A tyrosine on a helix of PapB, a pilus operon regulator from Enterobacterales, marks the site studied here, with a leucine and several positively charged side chains nearby. The binder is an 83-residue minibinder. Every complex described is a computer model, and every binding outcome is a prediction drawn from it, with nothing measured.

Target: MTIQSLSNIFSCAHRLIPGNTNQEHLRLLIDISTIRSDKIINALNDYFVLGESRANVCEKYNVNQGYLSLKIRELQGLSAQVYNLFPYYA

Starting binder: RREEIKEAFERLRRLAEEHGDQIRERLRELDENDEENGGDEIDFVEMFDAFVSMTEEEVEEMDDDDTSFIEFVEFIERLVEES

Predicted starting complex, target first:
């Protein structure tokens, strides 16, 4: 059971986990993206760092759900790219 | 550019009007084949429908250099062309 839990965590190593994402990690990913809207950044922080649902953050910040979903996918893609590049710098 | 974003929205809405059912069927297939994405929380059909329903105020609040949105619209265009 503990080994299976660790295996699931390792199999998702590049995924940003909602509610369990480091704030500075997210900030750095946003910096290399084109995302600059404060409303979207606040929604992403609440979603990834604090673990609030997509529906709640969209209502809270008046953000379109499709637009937020696209930005979530964008950051997951950037995370995977950085993860795959990291061995070449370490 | 803001005008490029507005043009992309006009293209997306035209695609939805002319090919919406076809696009949703293709996106549904992608959502079904995406077993490793952690389940059904990331839904291409839901995202497409939400974009089509965006208000002009919401469009105006998008970043001027929204490359990922432009790429999404181009992806939808390619789905139609490949069918």
């Amino acid at each position: 059971m503990t080994i299976q839990s660790l295996s699931n965590i390792f199999s998702c190593a590049h995924r940003l986990i909602p509610g369990n994402t480091n704030q500075e990690h997210l900030r750095l990913l946003i910096d290399i993206s084109t995302i600059r809207s404060d409303k979207i950044i606040n929604a992403l922080n609440d979603y990834f760092v604090l673990g609030e649902s997509r529906a709640n953050v969209c209502e809270k910040y008046n953000v379109n759900q499709g637009y937020l979903s696209l930005k979530i996918r964008e950051l997951q893609g950037l995370s995977a790219q950085v993860y795959n590049l990291f061995p070449y710098y370490a | 550019r803001r005008e490029e974003i507005k043009e992309a929205f006009e293209r997306l809405r035209r695609l939805a009007e002319e090919h919406g059912d076809q696009i949703r069927e293709r996106l549904r297939e992608l959502d079904e084949n995406d077993e490793e994405n952690g389940g059904d929380e990331i839904d291409f059909v839901e995202m497409f429908d939400a974009f089509v329903s965006m208000t002009e105020e919401e469009v105006e609040e998008m970043d001027d250099d929204d490359t990922s949105f432009i790429e999404f619209v181009e992806f939808i265009e390619r789905l139609v062309e490949e069918s």

Each mutant is made from and compared with the reference, the best design up to that point. All substitutions are in the binder.

## Mutant 1

Is E41S/A50S/E61M predicted to make this a weaker binder?

Prediction: No, binding is about unchanged. Loop residue 41 goes from grazing target R54 to hydrogen bonding with it through the backbone, while position 50 in helix 2 loses its backbone hydrogen bond to target N64. In helix 3, M61 rests against target K39 in place of a salt bridge. Gains and losses may cancel.

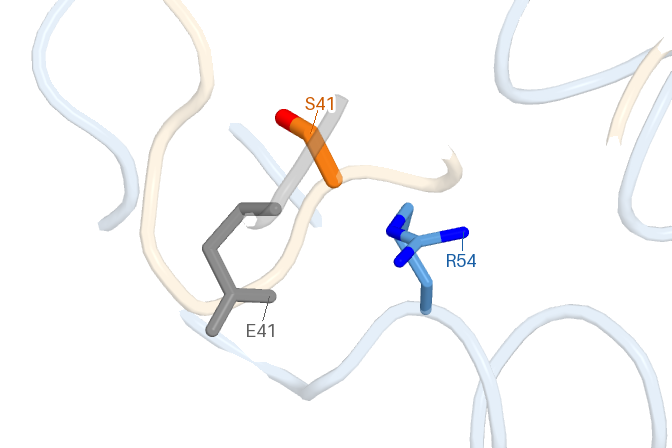
E41S near target R54, with the old side chain gray, the new one orange and target residues blue. Throughout, dashed lines are the polar contacts of just the one model drawn; the text goes by what most predictions agree on, which may be fewer bonds.

## Mutant 2

Is the I42E variant expected to bind less well than the reference?

Prediction: Yes, less well. The loop residue keeps its backbone hydrogen bond to target R73, adding a salt bridge to it and a hydrogen bond to target S69. These favorable-looking contacts do not explain the decline. Binder D66 also approaches the like-charged target E74, though the cost of that is uncertain.

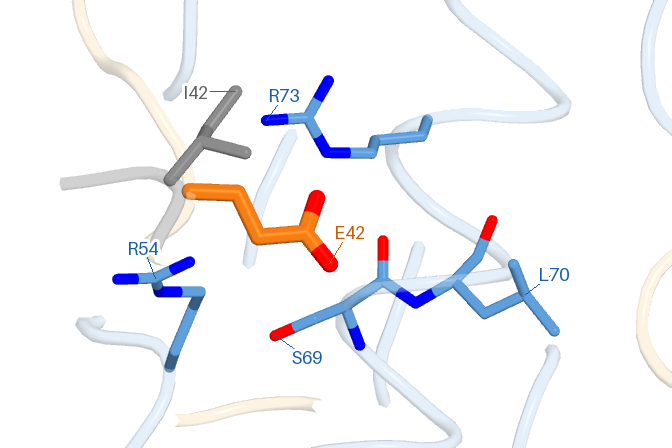
I42E near target S69 and R73, with the old binder overlaid on the new pose.

## Mutant 3

Is the predicted effect of D43E/M47F/E58M an increase in binding, a decrease or no change?

Prediction: A large decrease. The mutant has no reliable modeled complex. D43 and E58 only skim the target in the reference, whereas M47 in helix 2 nestles among target G66, S69, L70 and R73. A rigid ring may not fit where flexible methionine does, but the substitutions are not tested separately.

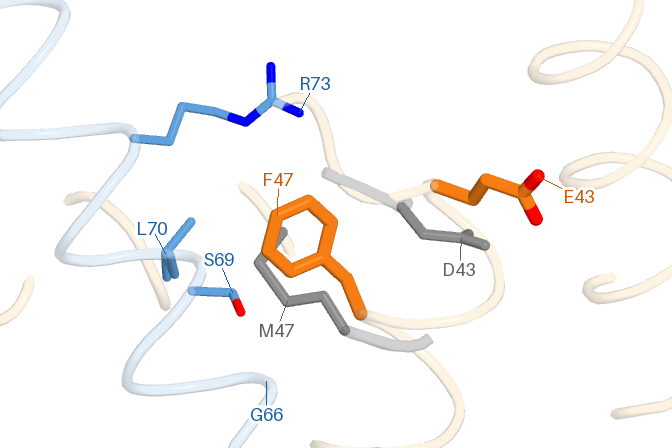
M47F and D43E with target G66, S69, L70 and R73.

## Mutant 4

True or false: relative to the reference, E41M/A50R/D66Q is predicted to favor binding.

Prediction: False; it strongly disfavors binding. No dependable pose emerges. In the reference, loop residue D66 hydrogen bonds to target Y67 and pairs with target K71, a salt bridge that neutral glutamine cannot make. Arginine could also crowd position 50 beside target N64. Either might contribute, as might the change at peripheral E41.

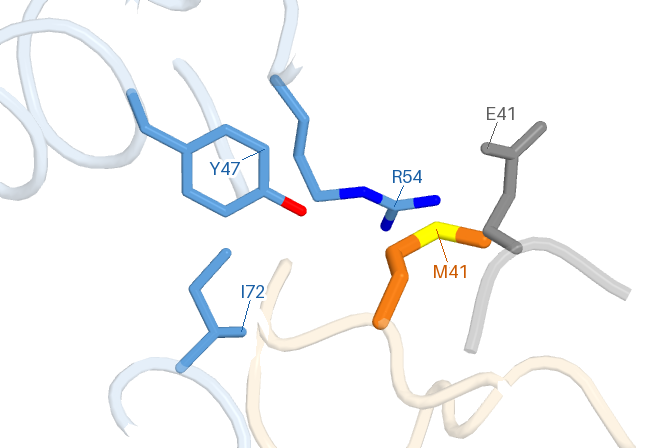
E41M near target Y47, R54 and I72, with the mutant overlaid on the earlier pose.

## Mutant 5

By the best estimate, does F51M strengthen, weaken or preserve binding?

Prediction: It strengthens binding greatly. From helix 2, methionine touches the same target G66, Y67 and L70 as phenylalanine, and binder M54 now reaches target Y67 too. A slimmer, flexible side chain probably lets this hydrophobic cluster settle more snugly. F51M is carried forward into the reference.

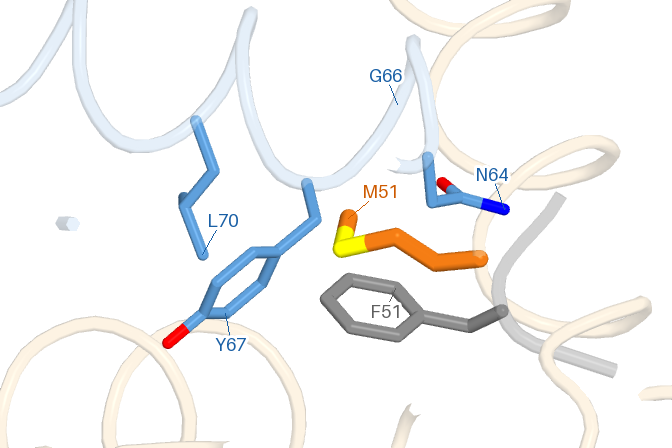
F51M with target N64, G66, Y67 and L70.

## Mutant 6

Would E41R/M54K/E58Y be expected to hurt the binder's grip?

Prediction: Yes, severely. In the current reference, E41 forms a salt bridge with target R73; arginine gives that up for a backbone hydrogen bond to target R54. Loop residue 54 loses its packing against target N64 and Y67, which Y58 takes over from helix 3. Adding positive charge opposite a basic surface is a plausible cause, though no substitution is isolated.

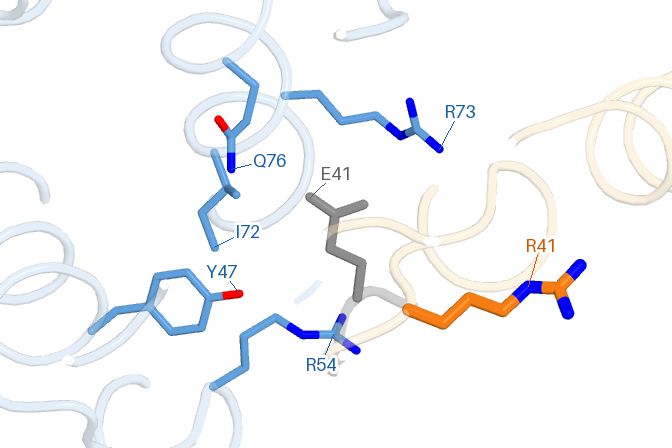
E41R with target Y47, R54 and R73.

## Mutant 7

Does F44L make this a weaker binder in the model?

Prediction: No, binding is much the same. Leucine in helix 2 still leans on target R73 but loses phenylalanine's contact with target L6. Covering the arginine apparently needs no aromatic ring. The reference keeps F44.

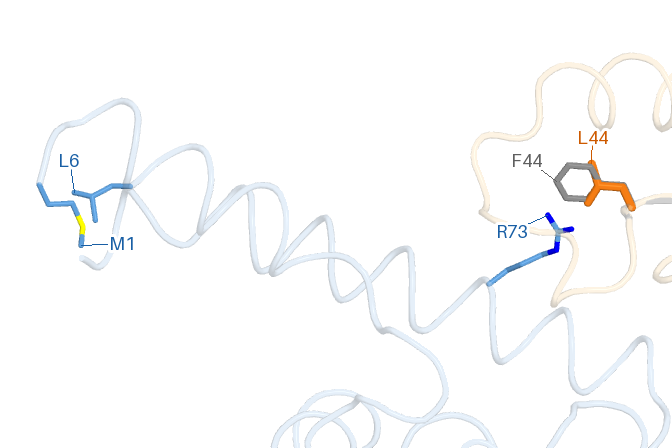
F44L with target M1, L6 and R73.

## Mutant 8

Is the E58Q variant predicted to bind less well than the reference?

Prediction: No, about as well. Glutamine sits against target N64, which glutamate only brushes, and binder E61 lies closer against target K39. The charge at 58 seems dispensable, and the reference stays as it is.

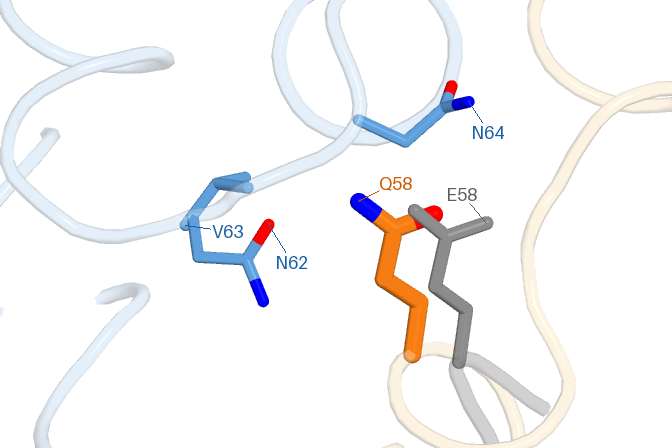
E58Q beside target N62, V63 and N64.

## Mutant 9

Should predicted binding with F44V/D66I/F69K be classed as increased, decreased or unchanged?

Prediction: Sharply decreased. The mutant cannot be placed on the target with confidence. Valine offers less surface to target R73, isoleucine cannot reproduce the polar bonds of D66 to target Y67 and K71, and lysine puts a charge where F69 in helix 4 meets target L70. Any of these could matter.

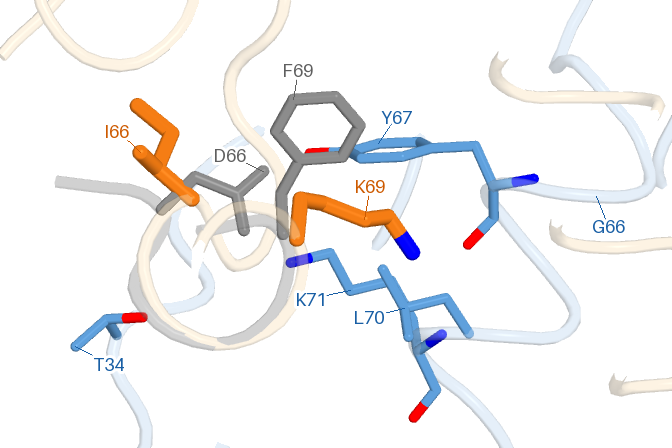
D66I and F69K near target Y67, L70 and K71, with the mutant overlaid on the earlier pose.

## Mutant 10

True or false: relative to the reference, E61V/F69W/E71K favors binding in the model.

Prediction: False; binding is essentially unaffected. V61 trades the salt bridge with target K39 for nonpolar contact with K39 and I40 and a backbone hydrogen bond to target S37. W69 still covers target L70, while position 71 in helix 4 loses its hydrogen bond to the target M1 backbone. New hydrogen bonds from binder E57 and E58 may offset reduced packing by binder M51 and M54.

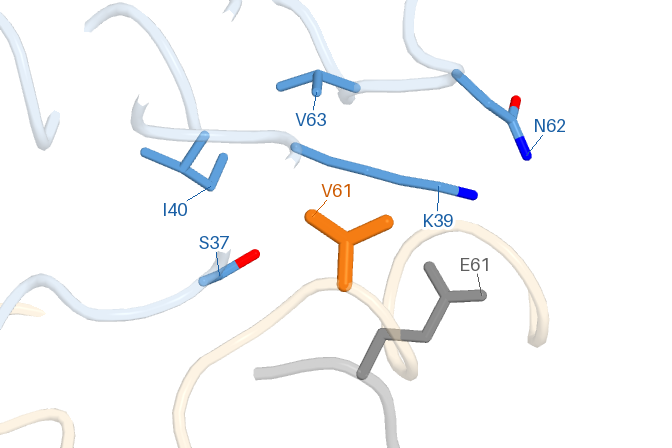
E61V with target S37, K39 and I40.

## Mutant 11

Is M54F/F69E/E71D estimated to strengthen, weaken or preserve binding?

Prediction: It weakens binding greatly. No trustworthy complex is obtained. Phenylalanine replaces the flexible methionine beside target N64 and Y67, glutamate faces hydrophobic target L70, and aspartate shortens the side chain reaching target M1. Both charged replacements at 69 occur in much poorer mutants while tryptophan is tolerated, suggesting a hydrophobic preference, though each has companion substitutions.

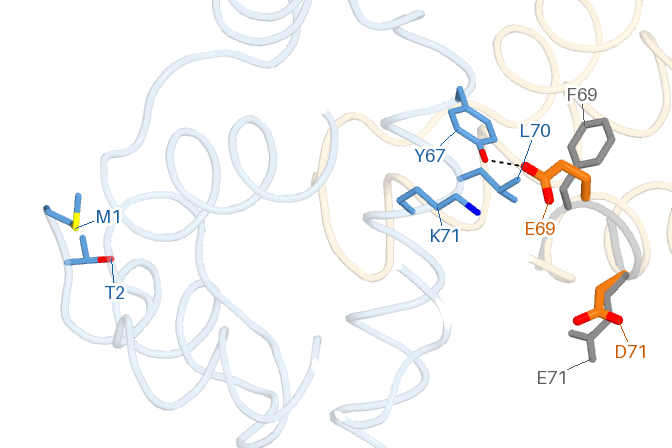
F69E and E71D with target M1, Y67, L70 and K71.

## Mutant 12

Would A50Q/D66E/F72M loosen the binder's predicted grip?

Prediction: Yes, it would weaken binding. Q50 keeps the backbone hydrogen bond to target N64 and adds contact with target G66. E66 still engages target Y67 and K71, and M72 in helix 4 still touches target L70. However, binder D65 loses its backbone hydrogen bond to target T34, so the longer acid may displace the loop. Added bulk at 50 or the lost ring at 72 could also contribute.

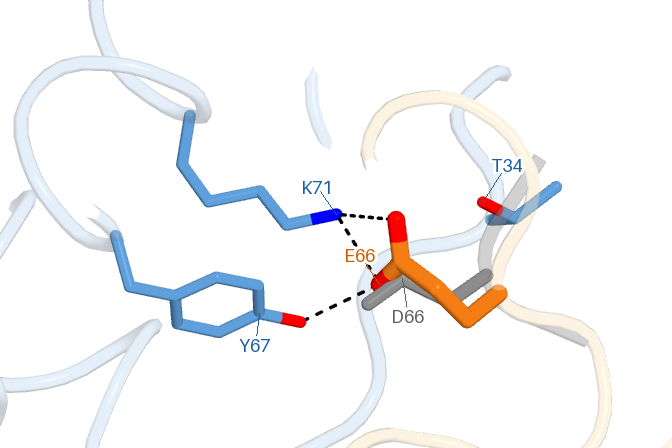
D66E with target T34, Y67 and K71.

## Mutant 13

Is E32A expected to make this a weaker binder?

Prediction: No, binding is about unchanged. Neither glutamate nor alanine at this helix 1 position makes lasting contact with the target, so the interface has little to gain or lose.

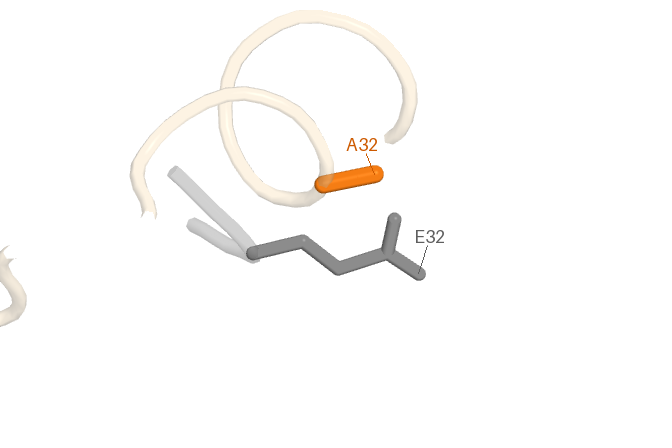
E32A, with no target residue near enough to draw.

## Mutant 14

Does the F44L/E61K/D66E variant bind less well than the reference in the model?

Prediction: Yes, far less well. K61 turns the salt bridge with target K39 into a meeting of like charges, and binder M54 leaves target Y67. L44 still touches target R73, and this substitution is harmless alone. Repulsion is a likely cause, since neutral residues at 61 are tolerated, but E66 remains suspect despite keeping its bonds to target Y67 and K71.

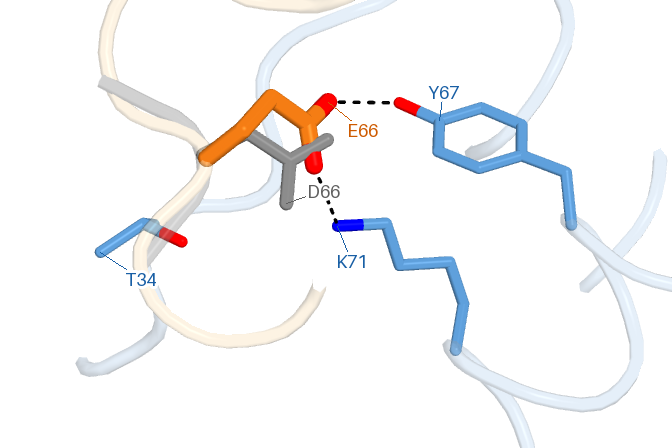
D66E alongside target T34, Y67 and K71.

## Mutant 15

Is predicted binding increased, decreased or unchanged by E36L?

Prediction: About unchanged. Glutamate in helix 1 rests against target F10, whereas leucine merely brushes target R15. This contact at the edge of the site appears to contribute little.

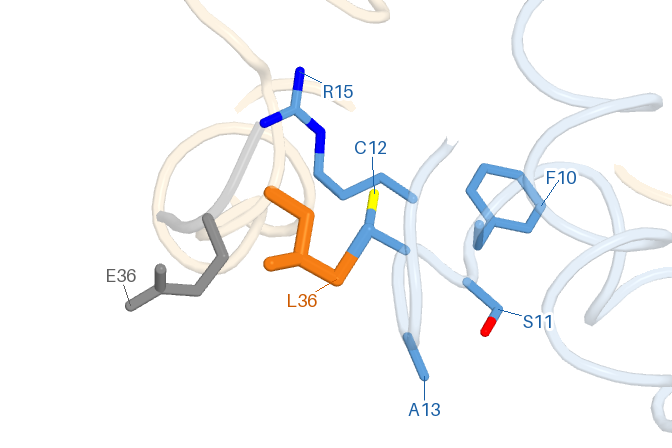
E36L near target F10 and R15.

## Mutant 16

True or false: relative to the reference, F44Y is expected to favor binding.

Prediction: False; binding is largely unaffected. Tyrosine stays against target R73 and adds a hydrogen bond to it, but loses contact with target L6. An exposed hydrogen bond competes with water and may yield little. F44 remains in the reference.

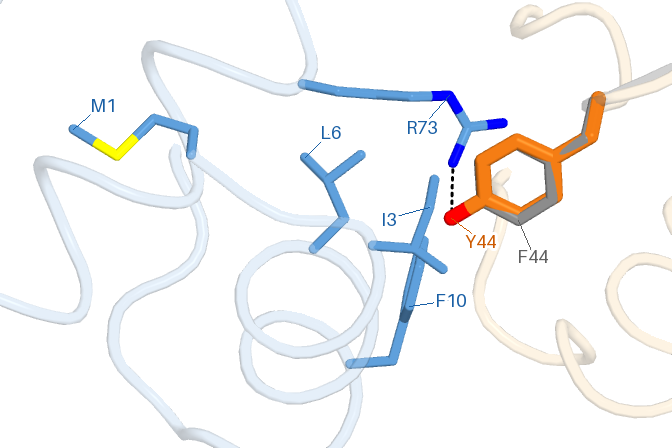
F44Y with target L6, F10 and R73.

## Mutant 17

By the best estimate, does I42Q/A50G/T67P strengthen, weaken or preserve binding?

Prediction: It strengthens binding. P67, at the start of helix 4, settles against target T34, which threonine only grazes. G50 keeps the backbone hydrogen bond to target N64, and binder E46 gains a salt bridge with target R54. Meanwhile Q42 gives up isoleucine's contacts with target R54, Q65, S69 and R73, binder M47 and M51 lose some packing, and binder D66 nears target E74.

Proline may steady the helix start, and glycine may allow a closer approach, but no single substitution can be credited. All three are carried forward.

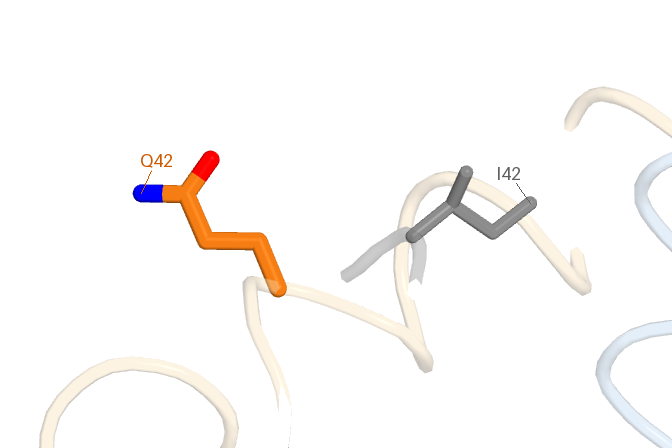
I42Q, with the old binder overlaid on the new pose and no target residue near enough to draw.

## Mutant 18

Would D40E be expected to hurt the binder's grip?

Prediction: No, binding should hold steady. Aspartate in this loop skims target R15 and Y47, while the longer glutamate forms a salt bridge with R15 and touches target Q76. A peripheral ion pair may add little, and the substitution is not kept.

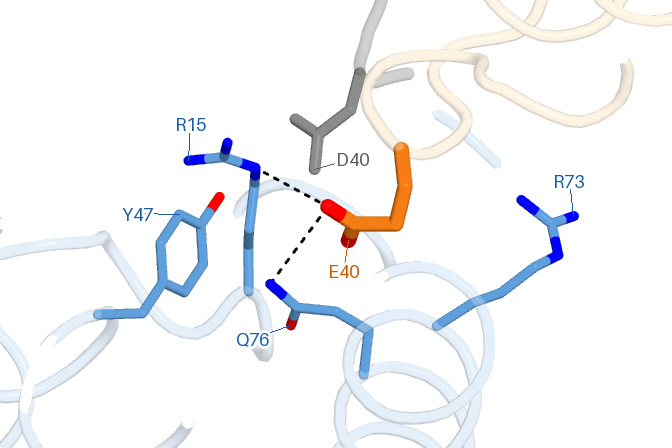
D40E with target R15, Y47 and Q76.

## Mutant 19

Is F44Y predicted to make the updated reference a weaker binder?

Prediction: No, binding is about the same. Both rings lie against target R73, and tyrosine again adds a hydrogen bond. With no target L6 contact to lose this time, the result suggests that the bond itself is worth little.

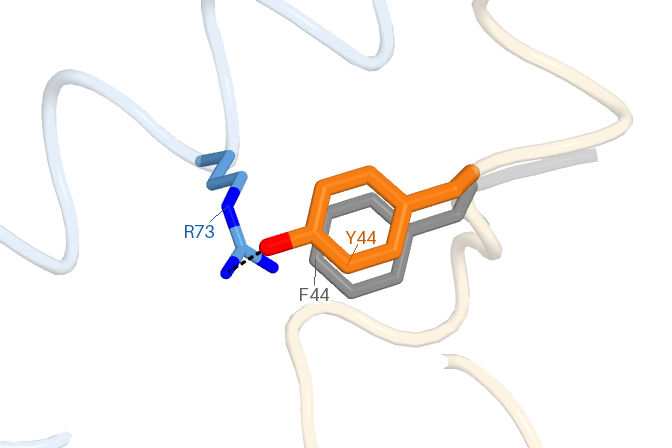
F44Y against target R73.

## What the target wants

The best design is mutant 17, which carries I42Q/A50G/F51M/T67P and is predicted to bind far better than the starting binder, with a confidently modeled interface.

Final binder: RREEIKEAFERLRRLAEEHGDQIRERLRELDENDEENGGDEQDFVEMFDGMVSMTEEEVEEMDDDDPSFIEFVEFIERLVEES

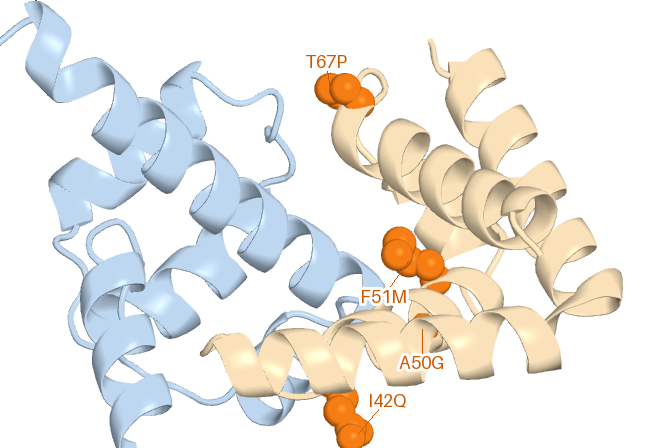
The whole final complex, with the target pale blue, the binder pale orange and side chains that differ from the start as orange spheres.

The predictions favor a hydrophobic cluster around target Y67 and L70, supplied by binder M47, M51, M54, M62, F69 and F72. Methionine at 51 is the one improvement shown in isolation. Evidence from combined substitutions also supports methionine at 47 and 54, a large hydrophobic residue at 69, a small one at 50 and proline at 67.

Around this core, the models favor a polar loop: binder D63 bonds to the backbone of target R36 and S37, D65 to target T34, and D66 to target Y67 and K71, while neighboring S68 bonds to target K71 and E74. Binder D34, E46 and E61 pair with target R73, R54 and K39, respectively, although 61 also accepts neutral residues. Position 44 can cover target R73 with phenylalanine, leucine or tyrosine.

The predictions argue against glutamate at 42 and, less directly, against replacing D66, bulk at 50, rings at 47 or 54, charge at 69 and positive residues facing the target's lysines and arginines. Extra polar contacts at the rim bring little predicted benefit.